A tyrosine on a surface loop is the landmark of this site on a SPOR domain-containing protein from a Bacteroidales bacterium. Beside it runs a helix bearing more tyrosines and methionines, and an 81-residue minibinder is modelled across both features.

Target sequence: MKLIRLCSILLTACVLLSSCDAVRAMLGKPTSEDLEKLRLEQEAARQQAKLDSIAALQAEIDRIAAEQEAAAHKVSSRYYVAMGGFKVPENAVNYKDYLEKQGYDILAVRFKTGYDVLLTSGTDNYYEALRSMYKFMEYEKTCPYDIWIYDTKTAIHE

Starting binder: GVRAAFERLRRKFAAFVREYRGRIDPADLAEAERAEGEVEAALRDPSVSVEEARRKYFRWLRAKVDIPEKLKIPQSELGLQ

The two are predicted to dock like this:
Amino acid sequence: MKLIRLCSILLTACVLLSSCDAVRAMLGKPTSEDLEKLRLEQEAARQQAKLDSIAALQAEIDRIAAEQEAAAHKVSSRYYVAMGGFKVPENAVNYKDYLEKQGYDILAVRFKTGYDVLLTSGTDNYYEALRSMYKFMEYEKTCPYDIWIYDTKTAIHE
Amino acid sequence: GVRAAFERLRRKFAAFVREYRGRIDPADLAEAERAEGEVEAALRDPSVSVEEARRKYFRWLRAKVDIPEKLKIPQSELGLQ
């Protein structure tokens, strides 16, 4: 009788403590500390994956912006308003910088003759290019004497 | 300068006129020749300012370019550049 009561008290105390980490570890189950650690690790992994996703998106945005900038610096139109030959490359760079400060969009190209030429107002319509040349001649006090319509079909740029 | 650009382009224009005279509107040709004479006179006269000579040059350049435009032939296809 007394031994049975002592065993019952001890068994009841073990059952009441069985919700604790010591019993779970003895049964090979995750403890409450193991479960909290796992939850924190999963949350950290979710945050890292989110950061990686944001970084990947930013890298894609940067790549697209670089491709658009490279395309904007390409000779891609049939006709351009062309200015120069500049035999001294520094003179072409200086005039390009001046015109860009005035709001023009300028491409600098090397012609196969060895001269640098500035191109602006690219279009596939010859008469649109011509009107742009006339406007430039009228409004730009610095307009060079060598101004013409470059037809890129002649392929004399490098 | 302006003299070198003028002499180069007037030679090319003269060759174009020689080949296409029968298709060029005589009034347009007369205007281009008048403007050309004004550039030549301005370049010879030392009392003419750089800005005045420049203005006459671009007037001539426009008159010269307008002729192939009426023919609907881009200057690049005619070798006038």

The structures here are predictions, and every change in binding is a computational model's judgment of them, with nothing measured.

That loop tyrosine is the target's Tyr145, and the binder meets the site mainly through its third helix. Substitutions are always in the binder, and residues numbered above 81 are always the target's. Each design is compared with the parent, meaning the best design so far.

## Design 1: V50E

Binder Val50, in helix 3, has no stable contact with the target. The predicted effect of V50E is positive, and this becomes the parent. Glutamate finds no lasting partner either, so the contacts don't explain the gain.

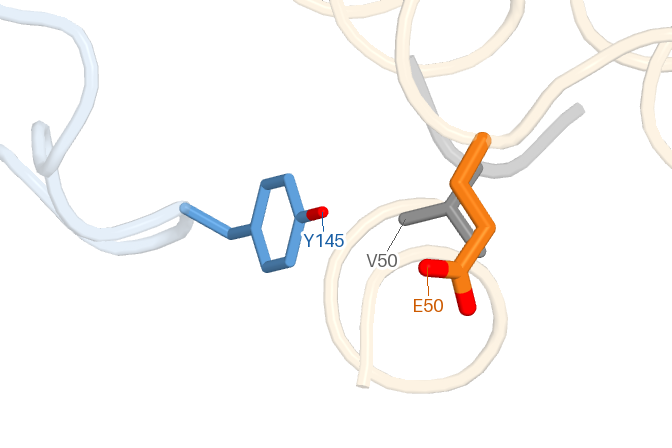
V50E near target Tyr145, with the old side chain gray, the new one orange and target residues blue. The close-ups each come from a single predicted structure, whose polar contacts are dashed; the text counts only contacts that most of the models share.

## Design 2: V2A

V2A trims a helix 1 valine that rests against target Tyr145. Predicted binding is essentially unchanged, and the parent stays. Alanine still reaches the ring, so a methyl group may suffice here. Elsewhere, binder Ser76 loses its hydrogen bond to target Asp151.

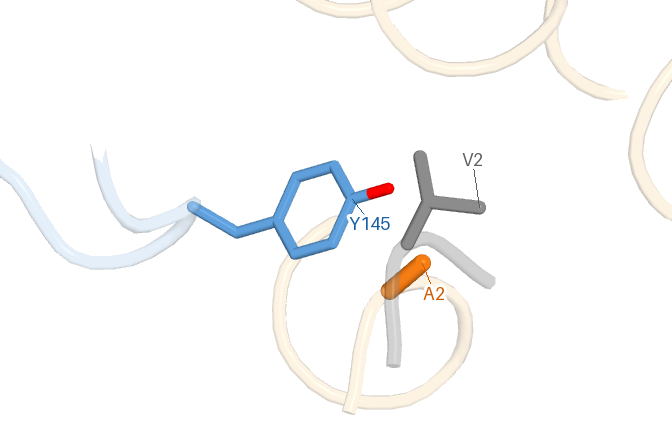
V2A beside target Tyr145.

## Design 3: R23S and D66V

Arg23 in helix 1 has no regular target partner, while Asp66 in helix 3 hydrogen-bonds to target Tyr134. The pair comes out behind in the prediction. Val66 only grazes Tyr134, which bonds to binder Glu69 instead. Losing the aspartate's bond is a plausible cause, though R23S cannot be excluded.

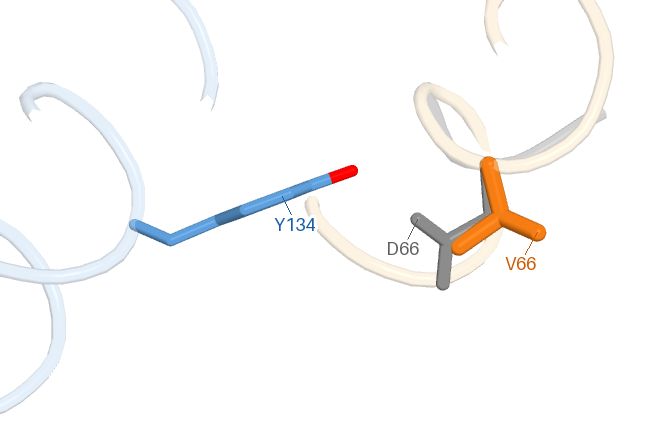
D66V beside target Tyr134.

## Design 4: R55K

Arg55 lies in helix 3 without engaging the target. With lysine there, the modelled interaction holds about level, and the substitution is not kept. Lys55 preserves the charge and likewise makes no persistent contact.

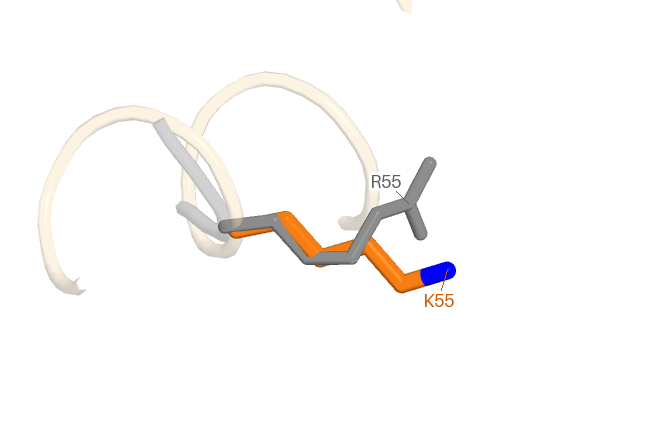
R55K, with no target residue close enough to draw.

## Design 5: F58Q

Phe58, in helix 3, nestles against target Met137, Cys143, Pro144 and Tyr145. Glutamine is predicted to diminish binding sharply. The model cannot place this binder reliably, probably because a flexible polar amide is a poor replacement for a ring among these largely nonpolar groups.

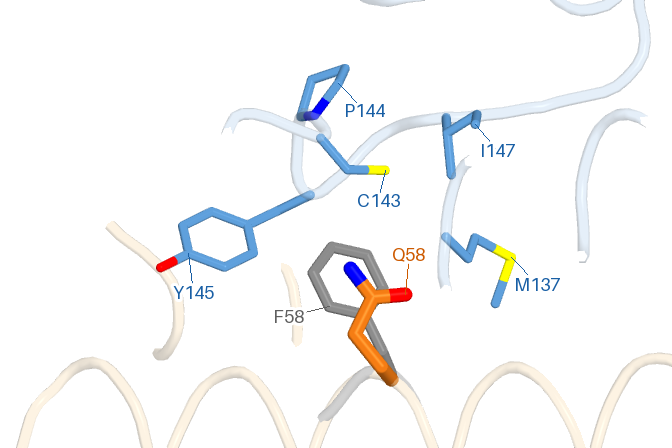
F58Q laid onto the parent's pose, with target Met137, Cys143, Pro144, Tyr145 and Ile147.

## Design 6: R54W

Arg54 reaches from helix 3 to hydrogen-bond with the backbone of target Lys141 and Cys143, and lies against Tyr145. With tryptophan, the modelled interaction gets much weaker. No convincing pose emerges. Arginine can donate hydrogen bonds to several backbone carbonyls at once, which a rigid indole presumably cannot imitate.

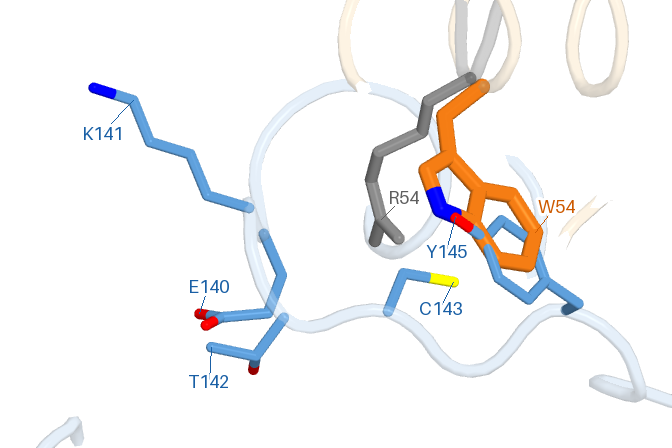
R54W laid onto the parent's pose, near target Lys141, Cys143 and Tyr145.

## Design 7: R54P

Proline now replaces the same loop-binding arginine. The predicted effect is strongly negative, and the binder's placement is uncertain. Proline has no donor for the target's backbone and may also distort helix 3.

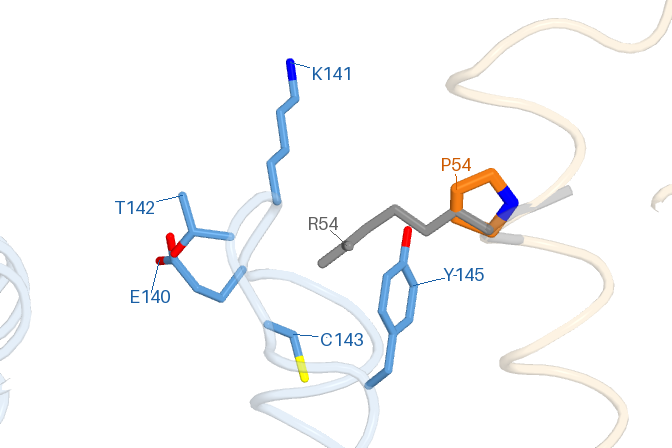
R54P laid onto the parent's pose, facing target Lys141, Cys143 and Tyr145.

## Design 8: F58E

F58E puts a carboxylate where the binder's ring sits between target Met137 and Tyr145. It comes out far behind in the prediction, with no dependable pose. Burying a charge is costly, but neutral glutamine also fares badly, so the missing nonpolar ring is the likely common cause.

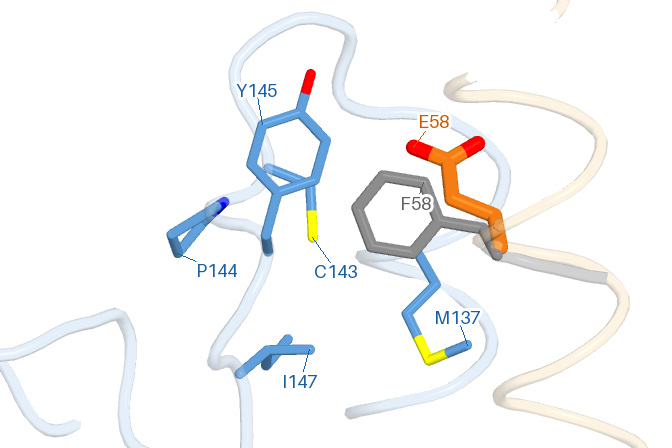
F58E laid onto the parent's pose, among target Met137, Cys143, Pro144 and Tyr145.

## Design 9: R54W and P74V

Arg54 holds the target's loop backbone, and Pro74, in the binder's tail, touches target Tyr126. Together these substitutions are predicted to diminish binding greatly, and the complex is left poorly defined. R54W does this alone, so little can be learned about P74V.

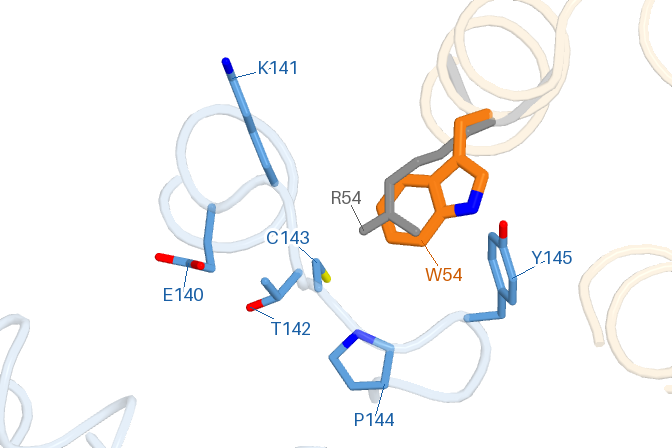
R54W from the paired design, laid onto the parent's pose by target Glu140 through Tyr145.

## Design 10: V2I and R62L

Binder Val2 contacts target Tyr145, and Arg62 in helix 3 leans on target Tyr134. The modelled interaction gets weaker. The binder adopts a different pose, with Leu62 against target Arg131, Tyr134 and Lys135, and Ile2 disengaged. Leucine may favor another fit on the target helix, but the two effects can't be separated.

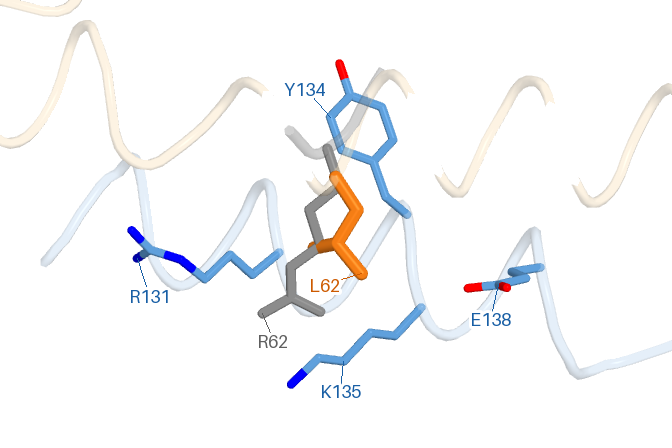
R62L with the parent laid onto the new pose, near target Arg131, Tyr134, Lys135 and Glu138.

## Design 11: A5M

Ala5, in helix 1, just brushes target Tyr145. Methionine here has a negative predicted effect. It reaches target Asp146, and binder Arg54 gains packing against Cys143. Added contact is no guarantee of improvement, and a long nonpolar side chain may be a poor neighbor for a carboxylate.

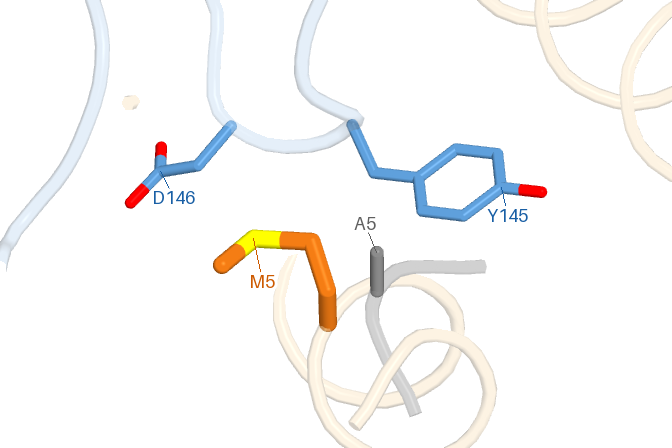
A5M beside target Tyr145 and Asp146.

## Design 12: L61E

Leu61 in helix 3 sits against target Met137. The glutamate version falls far behind in the prediction. It has no trustworthy pose, plausibly because a charge now occupies a hydrophobic contact.

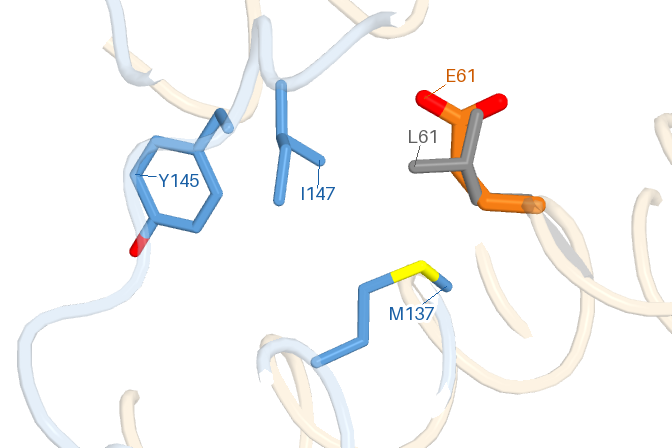
L61E laid onto the parent's pose, with target Met137, Tyr145 and Ile147.

## Design 13: E69A

Glu69, late in helix 3, lies against target Tyr127 and Leu130. Alanine is predicted to boost binding, and this design becomes the parent. Ala69 hydrogen-bonds through its backbone to Tyr127. A small, uncharged side chain may let the main chain settle closer to this largely nonpolar patch.

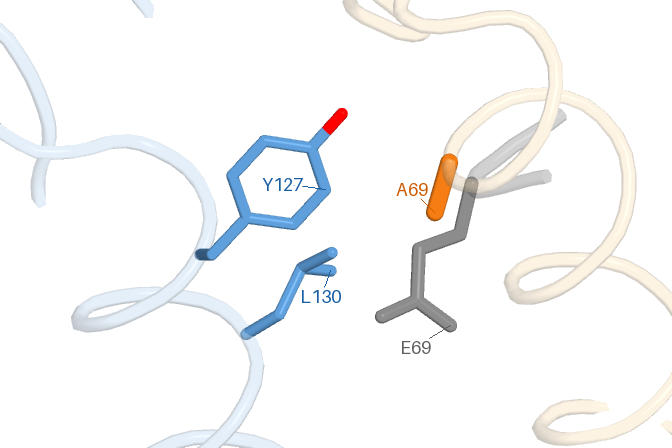
E69A beside target Tyr127 and Leu130.

## Design 14: R62N

R62N shortens the binder side chain lying along target Tyr134. The modelled interaction becomes far weaker, and no clear binding arrangement remains. Asparagine probably lacks the reach and surface to cover that ring.

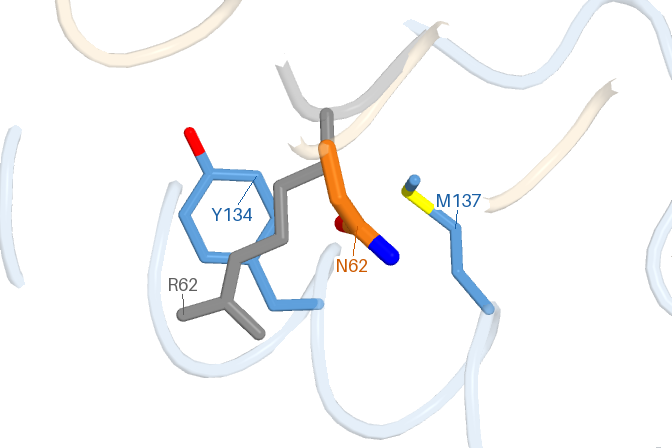
R62N laid onto the parent's pose, with target Tyr134 and Met137.

## Design 15: E51D and K64I

Glu51 and Lys64 are both in helix 3, and neither consistently touches the target. The design comes out far ahead in the prediction, and both substitutions are carried forward.

Neither new residue makes a stable contact, but the interface changes elsewhere. Binder Ala5 now rests on target Tyr145, and binder Gln75 packs against Ile149 and hydrogen-bonds to its backbone. The tail gives up its Pro74 and Gln75 contacts with Tyr126, along with the Ser76 bond to Asp151. The benefit may be indirect, through this rearrangement, and neither substitution can be credited alone.

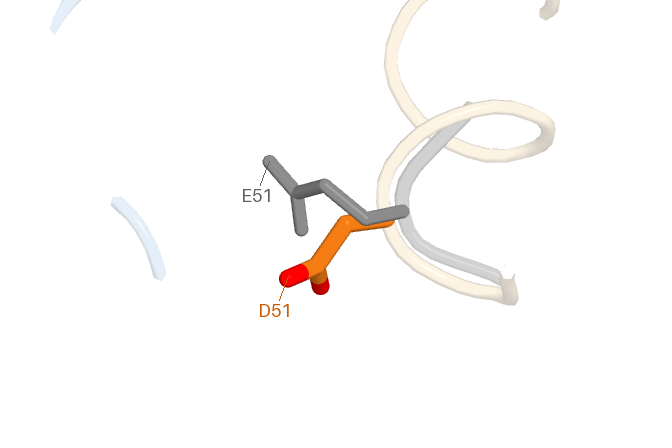
E51D, with no target residue near enough to show.

## Design 16: A5Q and A69L

Two binder alanines grow here: Ala5, against target Tyr145, and Ala69, whose backbone bonds to Tyr127. The predicted effect is heavily negative. Gln5 keeps the Tyr145 contact and adds a hydrogen bond to Asp146, while Leu69 meets Tyr126, Tyr127 and Leu130 but loses the backbone bond. As with A5M and E69A, small side chains seem preferred, though either substitution could dominate.

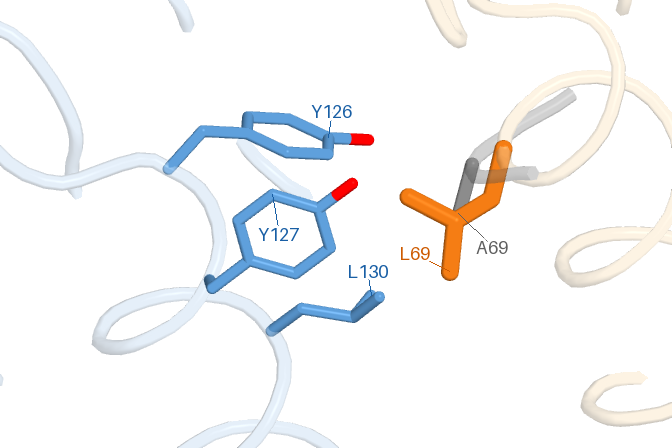
A69L among target Tyr126, Tyr127 and Leu130.

## Design 17: Y57L and D66E

In helix 3, Tyr57 lies against target Tyr145 and hydrogen-bonds to its backbone, while Asp66 touches and bonds to Tyr134. Changing both is predicted to diminish binding severely. The pose changes, putting Leu57 on the target's Gln68, outside the original site, and leaving Glu66 without a partner. Losing either hydrogen bond could contribute.

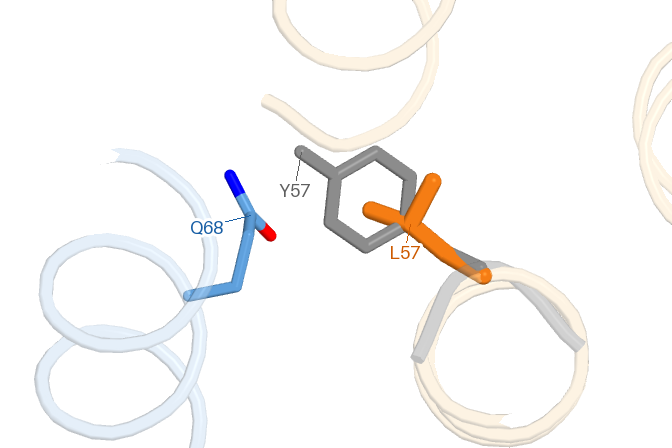
Y57L with the parent laid onto the new pose, beside target Gln68.

## Design 18: G1F and R54I

Gly1, at the binder's tip, skims target Tyr145, and Arg54 bonds to the backbone of Lys141 and Cys143. The modelled interaction gets much weaker, with no credible pose. Isoleucine's side chain cannot make those bonds, which fits the other Arg54 replacements, although G1F may add to the loss.

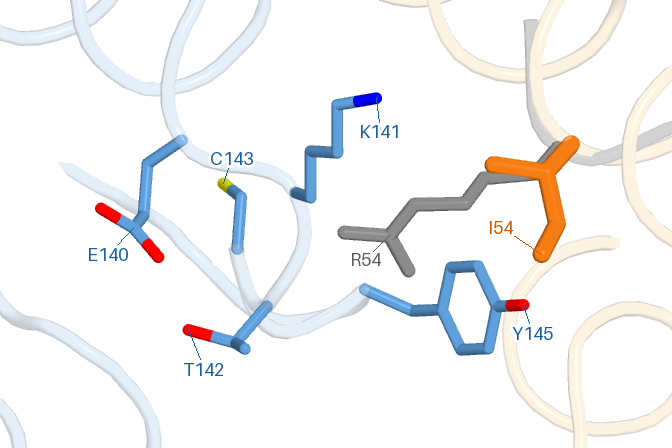
R54I laid onto the parent's pose, near target Lys141, Cys143 and Tyr145.

## What the target wants

The best is design 15, which carries V50E, E51D, K64I and E69A and comes out far ahead of the start in the prediction.

Final binder: GVRAAFERLRRKFAAFVREYRGRIDPADLAEAERAEGEVEAALRDPSVSEDEARRKYFRWLRAIVDIPAKLKIPQSELGLQ

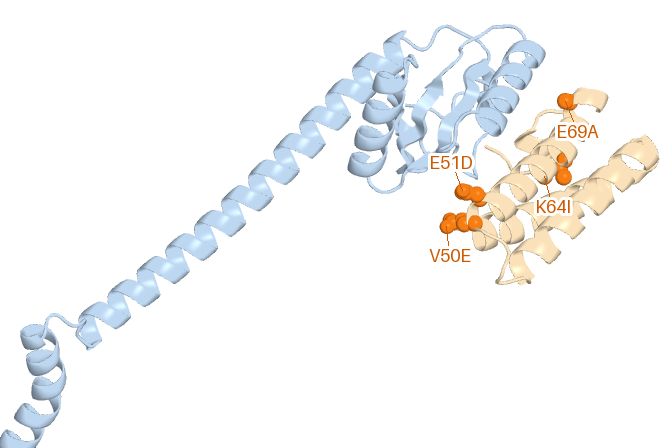
The final complex, target pale blue and binder pale orange, with side chains that differ from the start as orange spheres.

The predictions favor a helix 3 that spans the target's loop and helix. The clearest preferences are arginine at binder position 54 for the loop backbone, phenylalanine at 58 between Met137 and Tyr145, and nonpolar leucine at 61 against Met137. At target Tyr134, they favor the long side chain of Arg62, with the untested Val65 alongside. Binder Tyr57 and Asp66 supply hydrogen bonds that look worth keeping, though that evidence comes from paired substitutions.

Around this core, the predictions favor small residues: alanine at 5 and 69, and valine or alanine at 2. The final tail also touches target Ile149 through Gln75, and Trp148 through Leu80 and Gln81, though none of these is tested directly. Glu50 and the Asp51 and Ile64 pair are favored without steady contacts of their own, so positions beside the interface deserve exploring. The predictions argue against replacing Arg54, putting polar groups at 58 or 61, shortening Arg62, or adding bulk at 5 and probably 69.